The surface this binder covered was an exposed strand, with neighbouring loops and short helices, on a 4Fe4S-binding SPASM domain-containing protein from Alphaproteobacteria. Every structure and outcome here came from a model's predictions, not from experiment.

The target: MVLDANSVFTSRSEDKLQDTLRYLAENFEFDNLSVTYARGDIRDPSLLASSEERYIQVNDYLESVRRGKEGRFLYPLWRAVRDVSRENLIRTVFHDEFVTPCVAGRKLVVVGETGEVYPCEILDRPMGNLRDHDFNLPQLMAKSENTELRRWIVESQCKCSFECALGANVVWNKSTYPRMLRSAIRNIGKD

The starting minibinder, 63 residues long: QRFYREPDAWIFEFPDGDRLRVPIIATNGFIIQLRFDLSRVSLADQRRFFRIMIENARRMRDQ

Predicted structure:
């Protein structure tokens, strides 16, 4: 059984979130323990006003827990992807910076239970429904409307706090590779 | 219920494991993320849909 836990980082939870995550990590055997930055259709906008310093502290704690659990031979590289993705989130959210073109809709899709396909969890721009395309995702992806959507995502300099897309953006944008290599070297031998 | 996200995302569970949110990654790094309303999907339909998504990850790899 795989046991995952995800908590949302908000201005109301940020002060206590690390203590909560420590309690979970110390008292349960999670396969994955993660934090998502608050985003999308939030009824209380004040929840988006959170501290950069607290976000860094929480993620540093999570990496200390993961080091013991990710005994994979590529751990320094996987951690580097997360480090650079986190840096890009910080630059985007806390410094309003455009960092990389987004590969959502090209290297990433989100699929719902009805078969609806979206480029990411943020944009309300459906790409179509798999039921209309014989459950063939490449066929759905090839529609000209979706080619235009992918172009718009890049050309509009779309940016956000969706961590899955940020990770894919790091992997698929060569401009991040010097930072990834530097981070991977820093992570060699860390425990 | 400790394994849910805020209303803009859903926690997905597979019948043969309690995986809450795991991207399906093709060998070329393509990501299919599942976002299910579990109140609307039977366990049998979840299993069937997961097989369809694994097949599509393979299709995206082979492009």
């Amino acid at each position: 059984m795989v046991l995952d836990a995800n908590s949302v980082f908000t201005s109301r939870s940020e002060d206590k979130l690390q203590d909560t995550l420590r309690y979970l990590a110390e008292n349960f055997e999670f396969d994955n323990l993660s934090v998502t930055y608050a985003r999308g259709d939030i009824r209380d906008p004040s929840l988006l006003a959170s501290s950069e310093e607290r976000y860094i502290q929480v993620n540093d704690y999570l990496e200390s827990v993961r080091r013991g659990k990710e005994g994979r031979f590529l751990y320094p590289l996987w951690r580097a992807v997360r480090d650079v993705s986190r840096e890009n989130l910080i630059r985007t959210v806390f410094h309003d910076e455009f960092v990389t073109p987004c590969v959502a809709g090209r290297k990433l899709v989100v699929v719902g239970e009805t078969g609806e396909v979206y480029p990411c969890e943020i944009l309300d721009r459906p790409m179509g429904n798999l039921r209309d395309h014989d459950f063939n995702l490449p066929q759905l992806m090839a529609k000209s409307e979706n080619t235009e959507l992918r172009r718009w995502i890049v050309e509009s300099q779309c940016k956000c706090s969706f961590e899955c897309a940020l990770g894919a953006n790091v992997v698929w944008n060569k401009s991040t590779y010097p930072r990834m290599l530097r981070s991977a070297i820093r992570n060699i031998g860390k425990d | 219920q400790r394994f849910y996200r805020e209303p803009d995302a859903w926690i997905f569970e597979f019948p043969d494991g309690d995986r809450l949110r795991v991207p399906i990654i093709a060998t070329n790094g393509f990501i299919i993320q599942l976002r299910f309303d579990l109140s609307r999907v039977s366990l049998a339909d979840q299993r069937r849909f997961f097989r369809i998504m694994i097949e599509n990850a393979r299709r995206m790899r082979d492009q």

The binder's second strand paired with the target's backbone from K107 to V111, while its helix lay against target residues L130, F135, L137, P138 and M141. Each round altered the best design so far, the current lead.

## Round 1: D8R

We began with D8R, in a binder loop where the aspartate had no steady target contact. With this substitution, predicted binding improved, and the variant became the current lead.

The arginine packed against target V2, the pose shifted, and binder Q33 let go of target E121 and F162. Arginine's longer reach may have helped, though the shift made the cause hard to isolate.

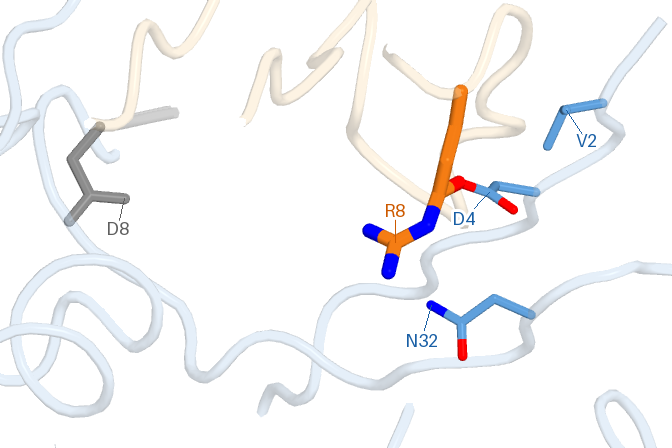
D8R near target V2, D4 and N32, with the old binder laid onto the new pose; old side chains are gray, new ones orange and target residues blue. Here and below, any dashes link polar atoms that lie close in one sampled model; the text goes by what most predictions agree on, which may be fewer bonds.

## Round 2: I32M

I32M changed a residue in the binder's second strand that rested on target V109 and L137. The variant was predicted to be far looser than the current lead.

Methionine kept V109 but lost L137. Elsewhere, binder Q33 regained target E121 and F162 while losing V110, and binder R8 left target V2. A branched, strand-favoring isoleucine probably filled this hydrophobic spot better than a flexible methionine.

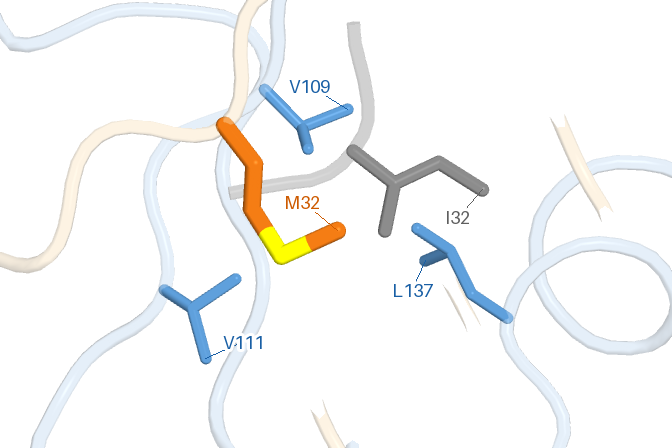
I32M with target V109, V111 and L137.

## Round 3: D16E, I32L, R40I, V41Y

Next came D16E, I32L, R40I and V41Y together. In the binder, D16 had no steady contact, I32 lay on target V109 and L137, and loop residues R40 and V41 touched target E113, R40 through a salt bridge. Where these substitutions were made, predicted affinity fell sharply.

No reliable pose emerged. Losing the salt bridge or reshaping position 32 could each have hurt, but their effects could not be separated.

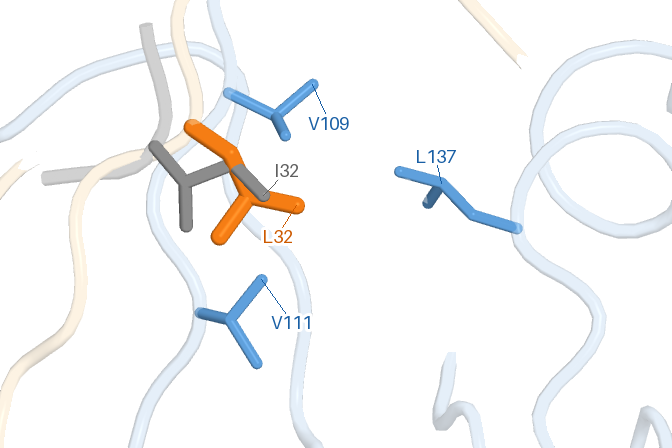
I32L with target V109, V111 and L137.

## Round 4: R35D

R35D reversed a charge on the binder's second strand, where arginine made a backbone hydrogen bond with target V111 and packed against E121. Swapping it in gave a stronger predicted binder, which became the current lead.

The backbone bond survived, the pose shifted, and binder R8 lost target V2. The aspartate now sat near target E121, a like charge that would ordinarily repel it. These contacts did not explain the gain.

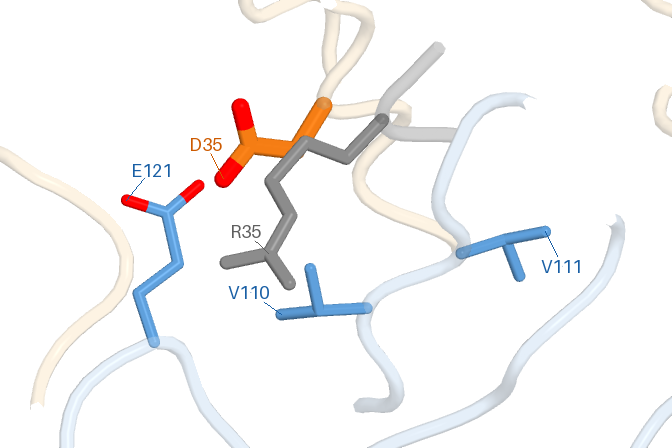
R35D with target V110, V111 and E121.

## Round 5: I52L

Consider I52L, at a binder helix position that leaned on target F135. Relative to the current lead, computed affinity was essentially neither raised nor lowered, so isoleucine stayed.

Leucine also leaned on F135, although the pose moved and binder I31 lost target C164. The aromatic ring apparently accepted either of these similarly sized hydrophobic partners.

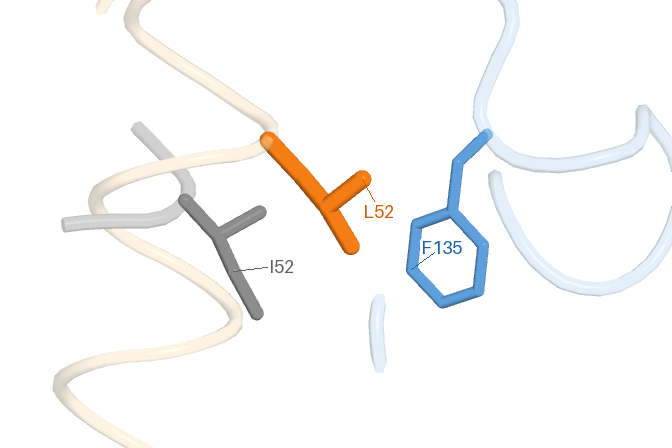
I52L with target F135.

## Round 6: Y4Q, I11V, F36H, F50Y

This round combined Y4Q, I11V, F36H and F50Y. Of the original binder residues, only F36, on the second strand, held steady contact, packing on target G112 and E113. Carrying these substitutions, the binder was predicted to bind far worse than the current lead.

The model could not place it with confidence. A smaller, more polar histidine may have covered the target's turn poorly, but the other changes could equally have disturbed the binder's fold.

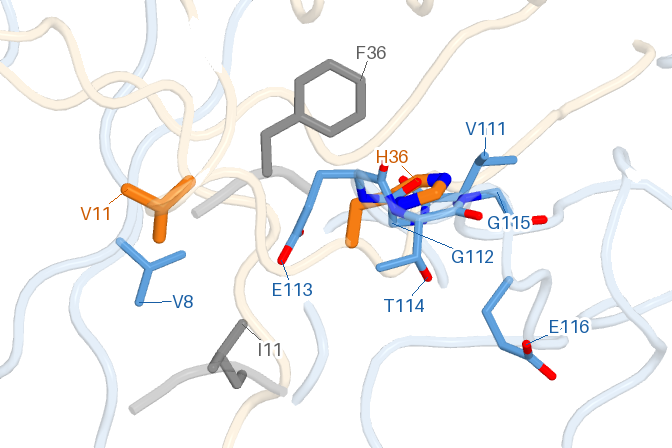
F36H and I11V near target V8, V111, G112 and E113, with the variant laid onto the earlier design's pose.

## Round 7: F3K, Y4D, I31Y, R59G

Here the substitutions were F3K, Y4D, I31Y and R59G. Binder F3 and Y4 had no steady contacts. Binder I31 paired with the backbone of target K107 and V109 and packed on L108 and C164, while helix residue R59 hydrogen-bonded to the target's F135 backbone and touched P138. With these introduced, modelled binding weakened greatly.

Tyrosine preserved the contacts of I31, and positions 3 and 4 remained unengaged. Glycine lost those of R59, and binder M60 left target L137. Since glycine also destabilizes helices, R59G was a plausible but unproven cause.

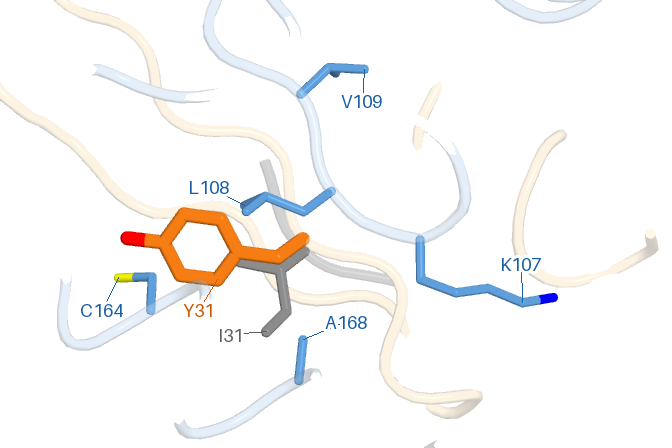
I31Y with target K107, L108, V109, C164 and A168.

## Round 8: R8D, I31G, D35E, R59E

R8D, I31G, D35E and R59E came as a set. Binder R8 had no steady contact by now, I31 and D35 paired with the target strand, and R59 held target F135 and P138. The prediction was a far looser binder than the current lead.

There was no dependable pose to inspect. Glycine at 31 removed the side chain that had covered target L108 and C164 and probably loosened the strand, though no single substitution could be blamed.

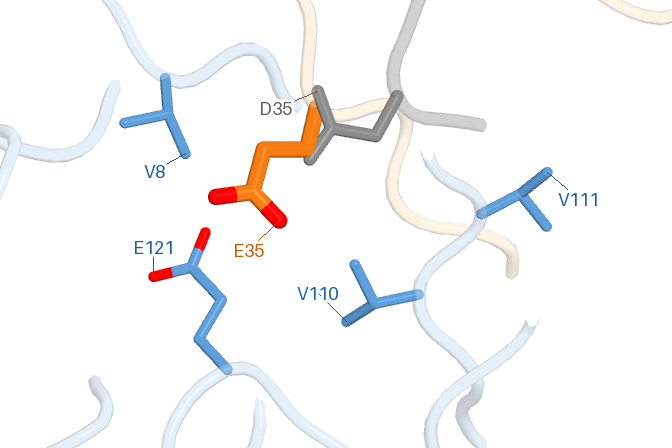
D35E with target V8, V110, V111 and E121.

## Round 9: L34F

L34F enlarged a residue on the binder's second strand that only grazed target V111. With that change, computed affinity dropped steeply.

Phenylalanine also just brushed V111, but the pose shifted and brought binder R48 near target R131, another positive charge. Perhaps the ring crowded the binder's own core; its direct target contact explained little.

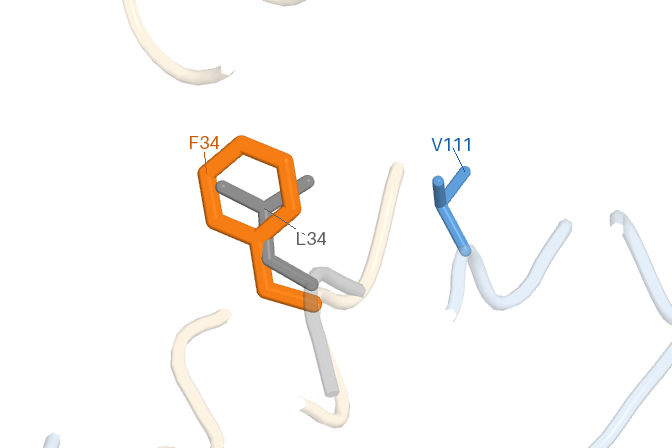
L34F with target V111, the old binder laid onto the new pose.

## Round 10: Q46Y

Q46Y altered a binder helix position with no steady target contact. Swapping it in left an about equally good predicted binder, and it was not kept.

Tyrosine found no lasting partner either, so its larger surface presumably had nothing to contribute.

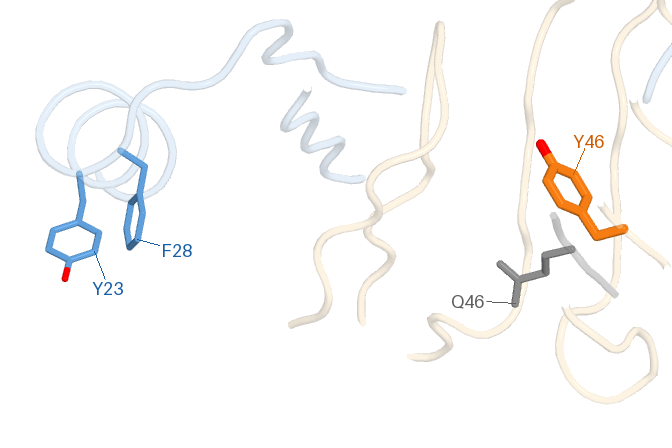
Q46Y with target Y23 and F28.

## Round 11: I25S

Now take I25S, in the binder's first strand, where isoleucine had no steady hold on the target. Relative to the current lead, predicted affinity was greatly lowered.

The complex had no trustworthy pose, and known contacts offered no explanation. A small polar serine may have undermined the strand or the binder's hydrophobic packing.

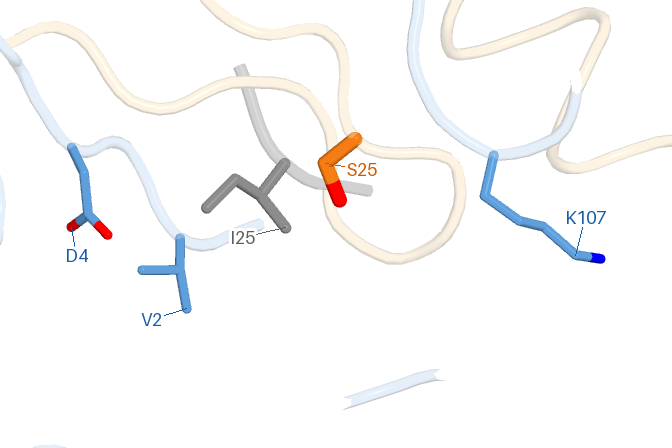
I25S near target V2, D4 and K107, with the variant laid onto the earlier design's pose.

## Round 12: N56E

N56E changed a binder helix residue that hydrogen-bonded to the backbone of target F135 and L137 and packed on L137. Carrying it, the binder was expected to bind worse than the current lead.

Glutamate touched target F135, N136 and L137, but kept only the hydrogen bond to L137. Binder R59 also traded its bond to the F135 backbone for one to N136. Asparagine's amide can both donate and accept hydrogen bonds, whereas charged glutamate only accepts, which probably suited this backbone less well.

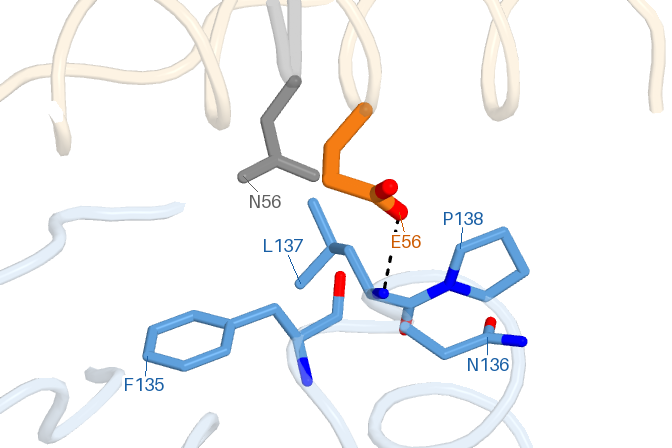
N56E with target F135, N136, L137 and P138.

## Round 13: F30L

F30L replaced a ring on the binder's second strand that lay among target R106, K107, V109, L137 and M141. Once it was introduced, predicted binding weakened markedly.

Leucine touched K107, L108 and M141, giving up the rest. The pose shifted, binder R59 lost its bond to target F135, and binder M60 lost target M141. The broad ring had probably bridged the target's strand and helix in a way leucine could not.

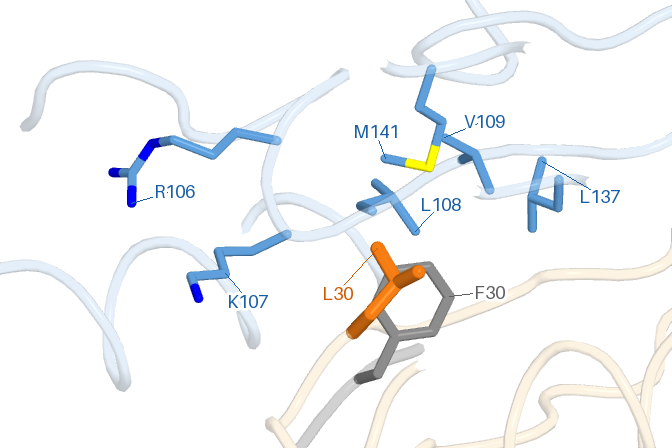
F30L with target R106, K107, L108, V109, L137 and M141.

## Round 14: Y4H

Y4H changed a binder loop residue that had no steady target partner. The variant was modelled as roughly on par with the current lead, which stayed in place.

Histidine likewise made no lasting contact, suggesting that either ring would serve here.

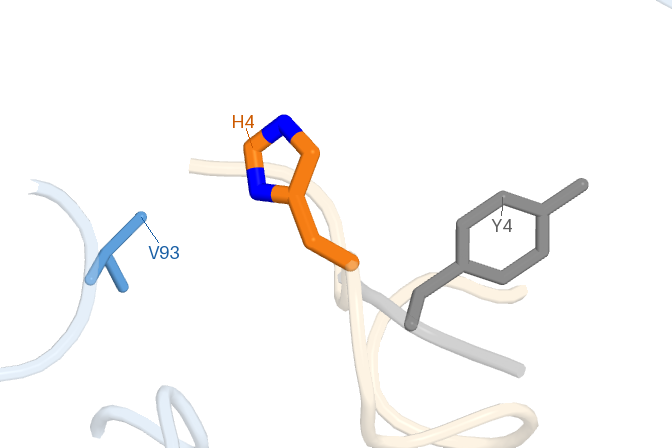
Y4H with target V93, the old binder laid onto the new pose.

## Round 15: F50A

F50A removed a ring from the binder's helix, at a position without steady target contact. With this substitution, predicted affinity was about preserved, and phenylalanine was retained.

Alanine made no contact, while the pose shifted and binder P15 reached target V8. The ring seemed dispensable in this lead, and alanine suits a helix well.

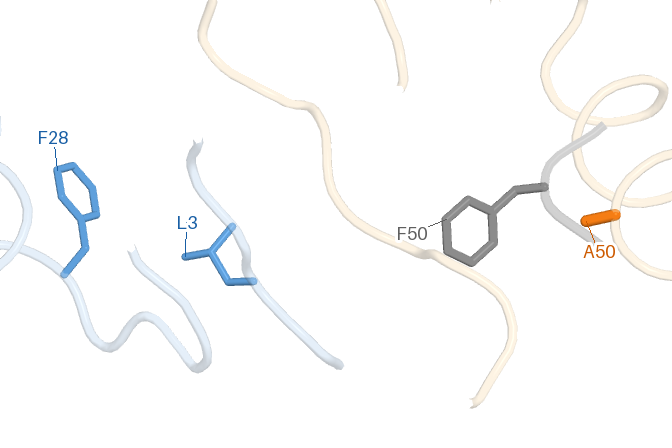
F50A with target L3 and F28.

## Round 16: Q1A, W10R, Q33Y, V41I

This round brought Q1A, W10R, Q33Y and V41I. Binder loop residues Q1 and W10 had no steady contacts, Q33 paired with the backbone of target V109 and V111 and packed on V110, and V41 touched target E113. Swapping them in produced a stronger predicted binder, and all were carried into the current lead.

Tyrosine kept the glutamine's contacts and extended to target E121, F162 and C164. Binder R10 reached target Y118, I41 stayed on target E113, and A1 remained free. The pose shifted, and binder I32 lost target V109. Broader aromatic packing was a reasonable explanation, but the credit belonged to the group.

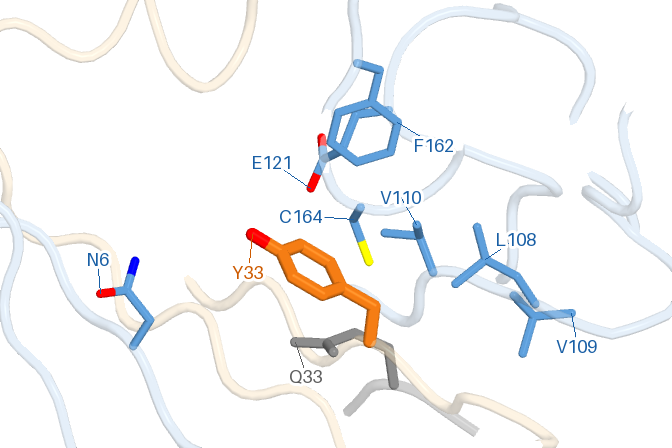
Q33Y with target N6, L108, V109, V110, E121, F162 and C164.

## Round 17: T27I

Consider T27I, in a binder loop that touched target M1. Against the current lead, modelled affinity was about unchanged, so threonine stayed.

The pose shifted and isoleucine made no steady contact, implying that touching the target's terminus added little.

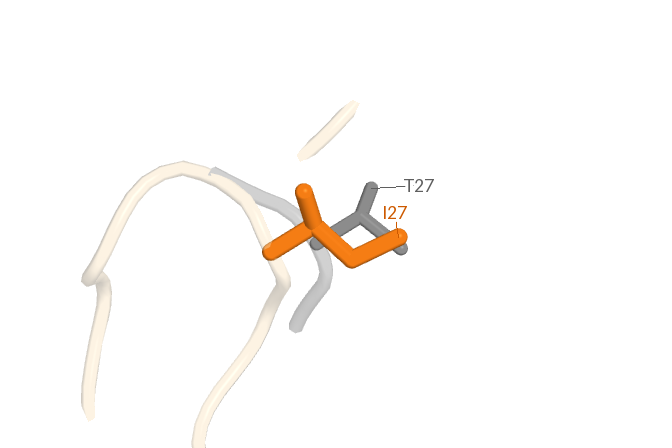
T27I, with the old binder laid onto the new pose and no target residue close enough to draw.

## What the target favored

The best design came from round 16 and carried Q1A, D8R, W10R, Q33Y, R35D and V41I. It was predicted to bind far better than the start, with a confidently modelled interface.

Its sequence: ARFYREPRARIFEFPDGDRLRVPIIATNGFIIYLDFDLSRISLADQRRFFRIMIENARRMRDQ

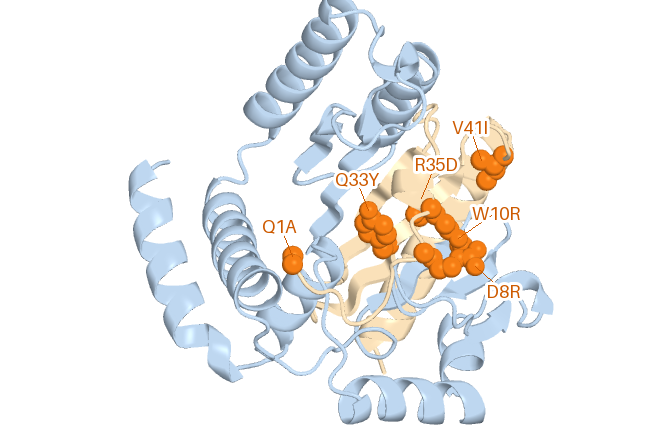
The final complex, with the target pale blue, the binder pale orange and side chains that differ from the start as orange spheres.

In this model, binder R8 formed a salt bridge with target D124. The binder's first strand, including I25, ran along target V2 to N6, and F50 reached target L24, F28 and F30, so some previously unengaged positions now touched the target.

The predictions favored a central strand whose positions 31, 33 and 35 paired with the backbone of target K107, V109 and V111. Along it, they preferred phenylalanine at binder position 30, isoleucine at 32 and leucine at 34. Tyrosine at 33 fitted, though it was tested only in company. Arginine at 8 and aspartate at 35 each helped for uncertain reasons.

On the binder's helix, the predictions favored asparagine at 56 against the target's F135 and L137 backbone, and accepted isoleucine or leucine at 52. Binder R59 added a hydrogen bond, M53 and M60 supplied hydrophobic packing, and F36, R40 and I41 gathered around target E113, though none was tested alone.

The changes to avoid, by these predictions, were leucine at 30, methionine at 32, phenylalanine at 34, glutamate at 56 and serine at 25, a position that mattered even when it showed no steady contact with the target.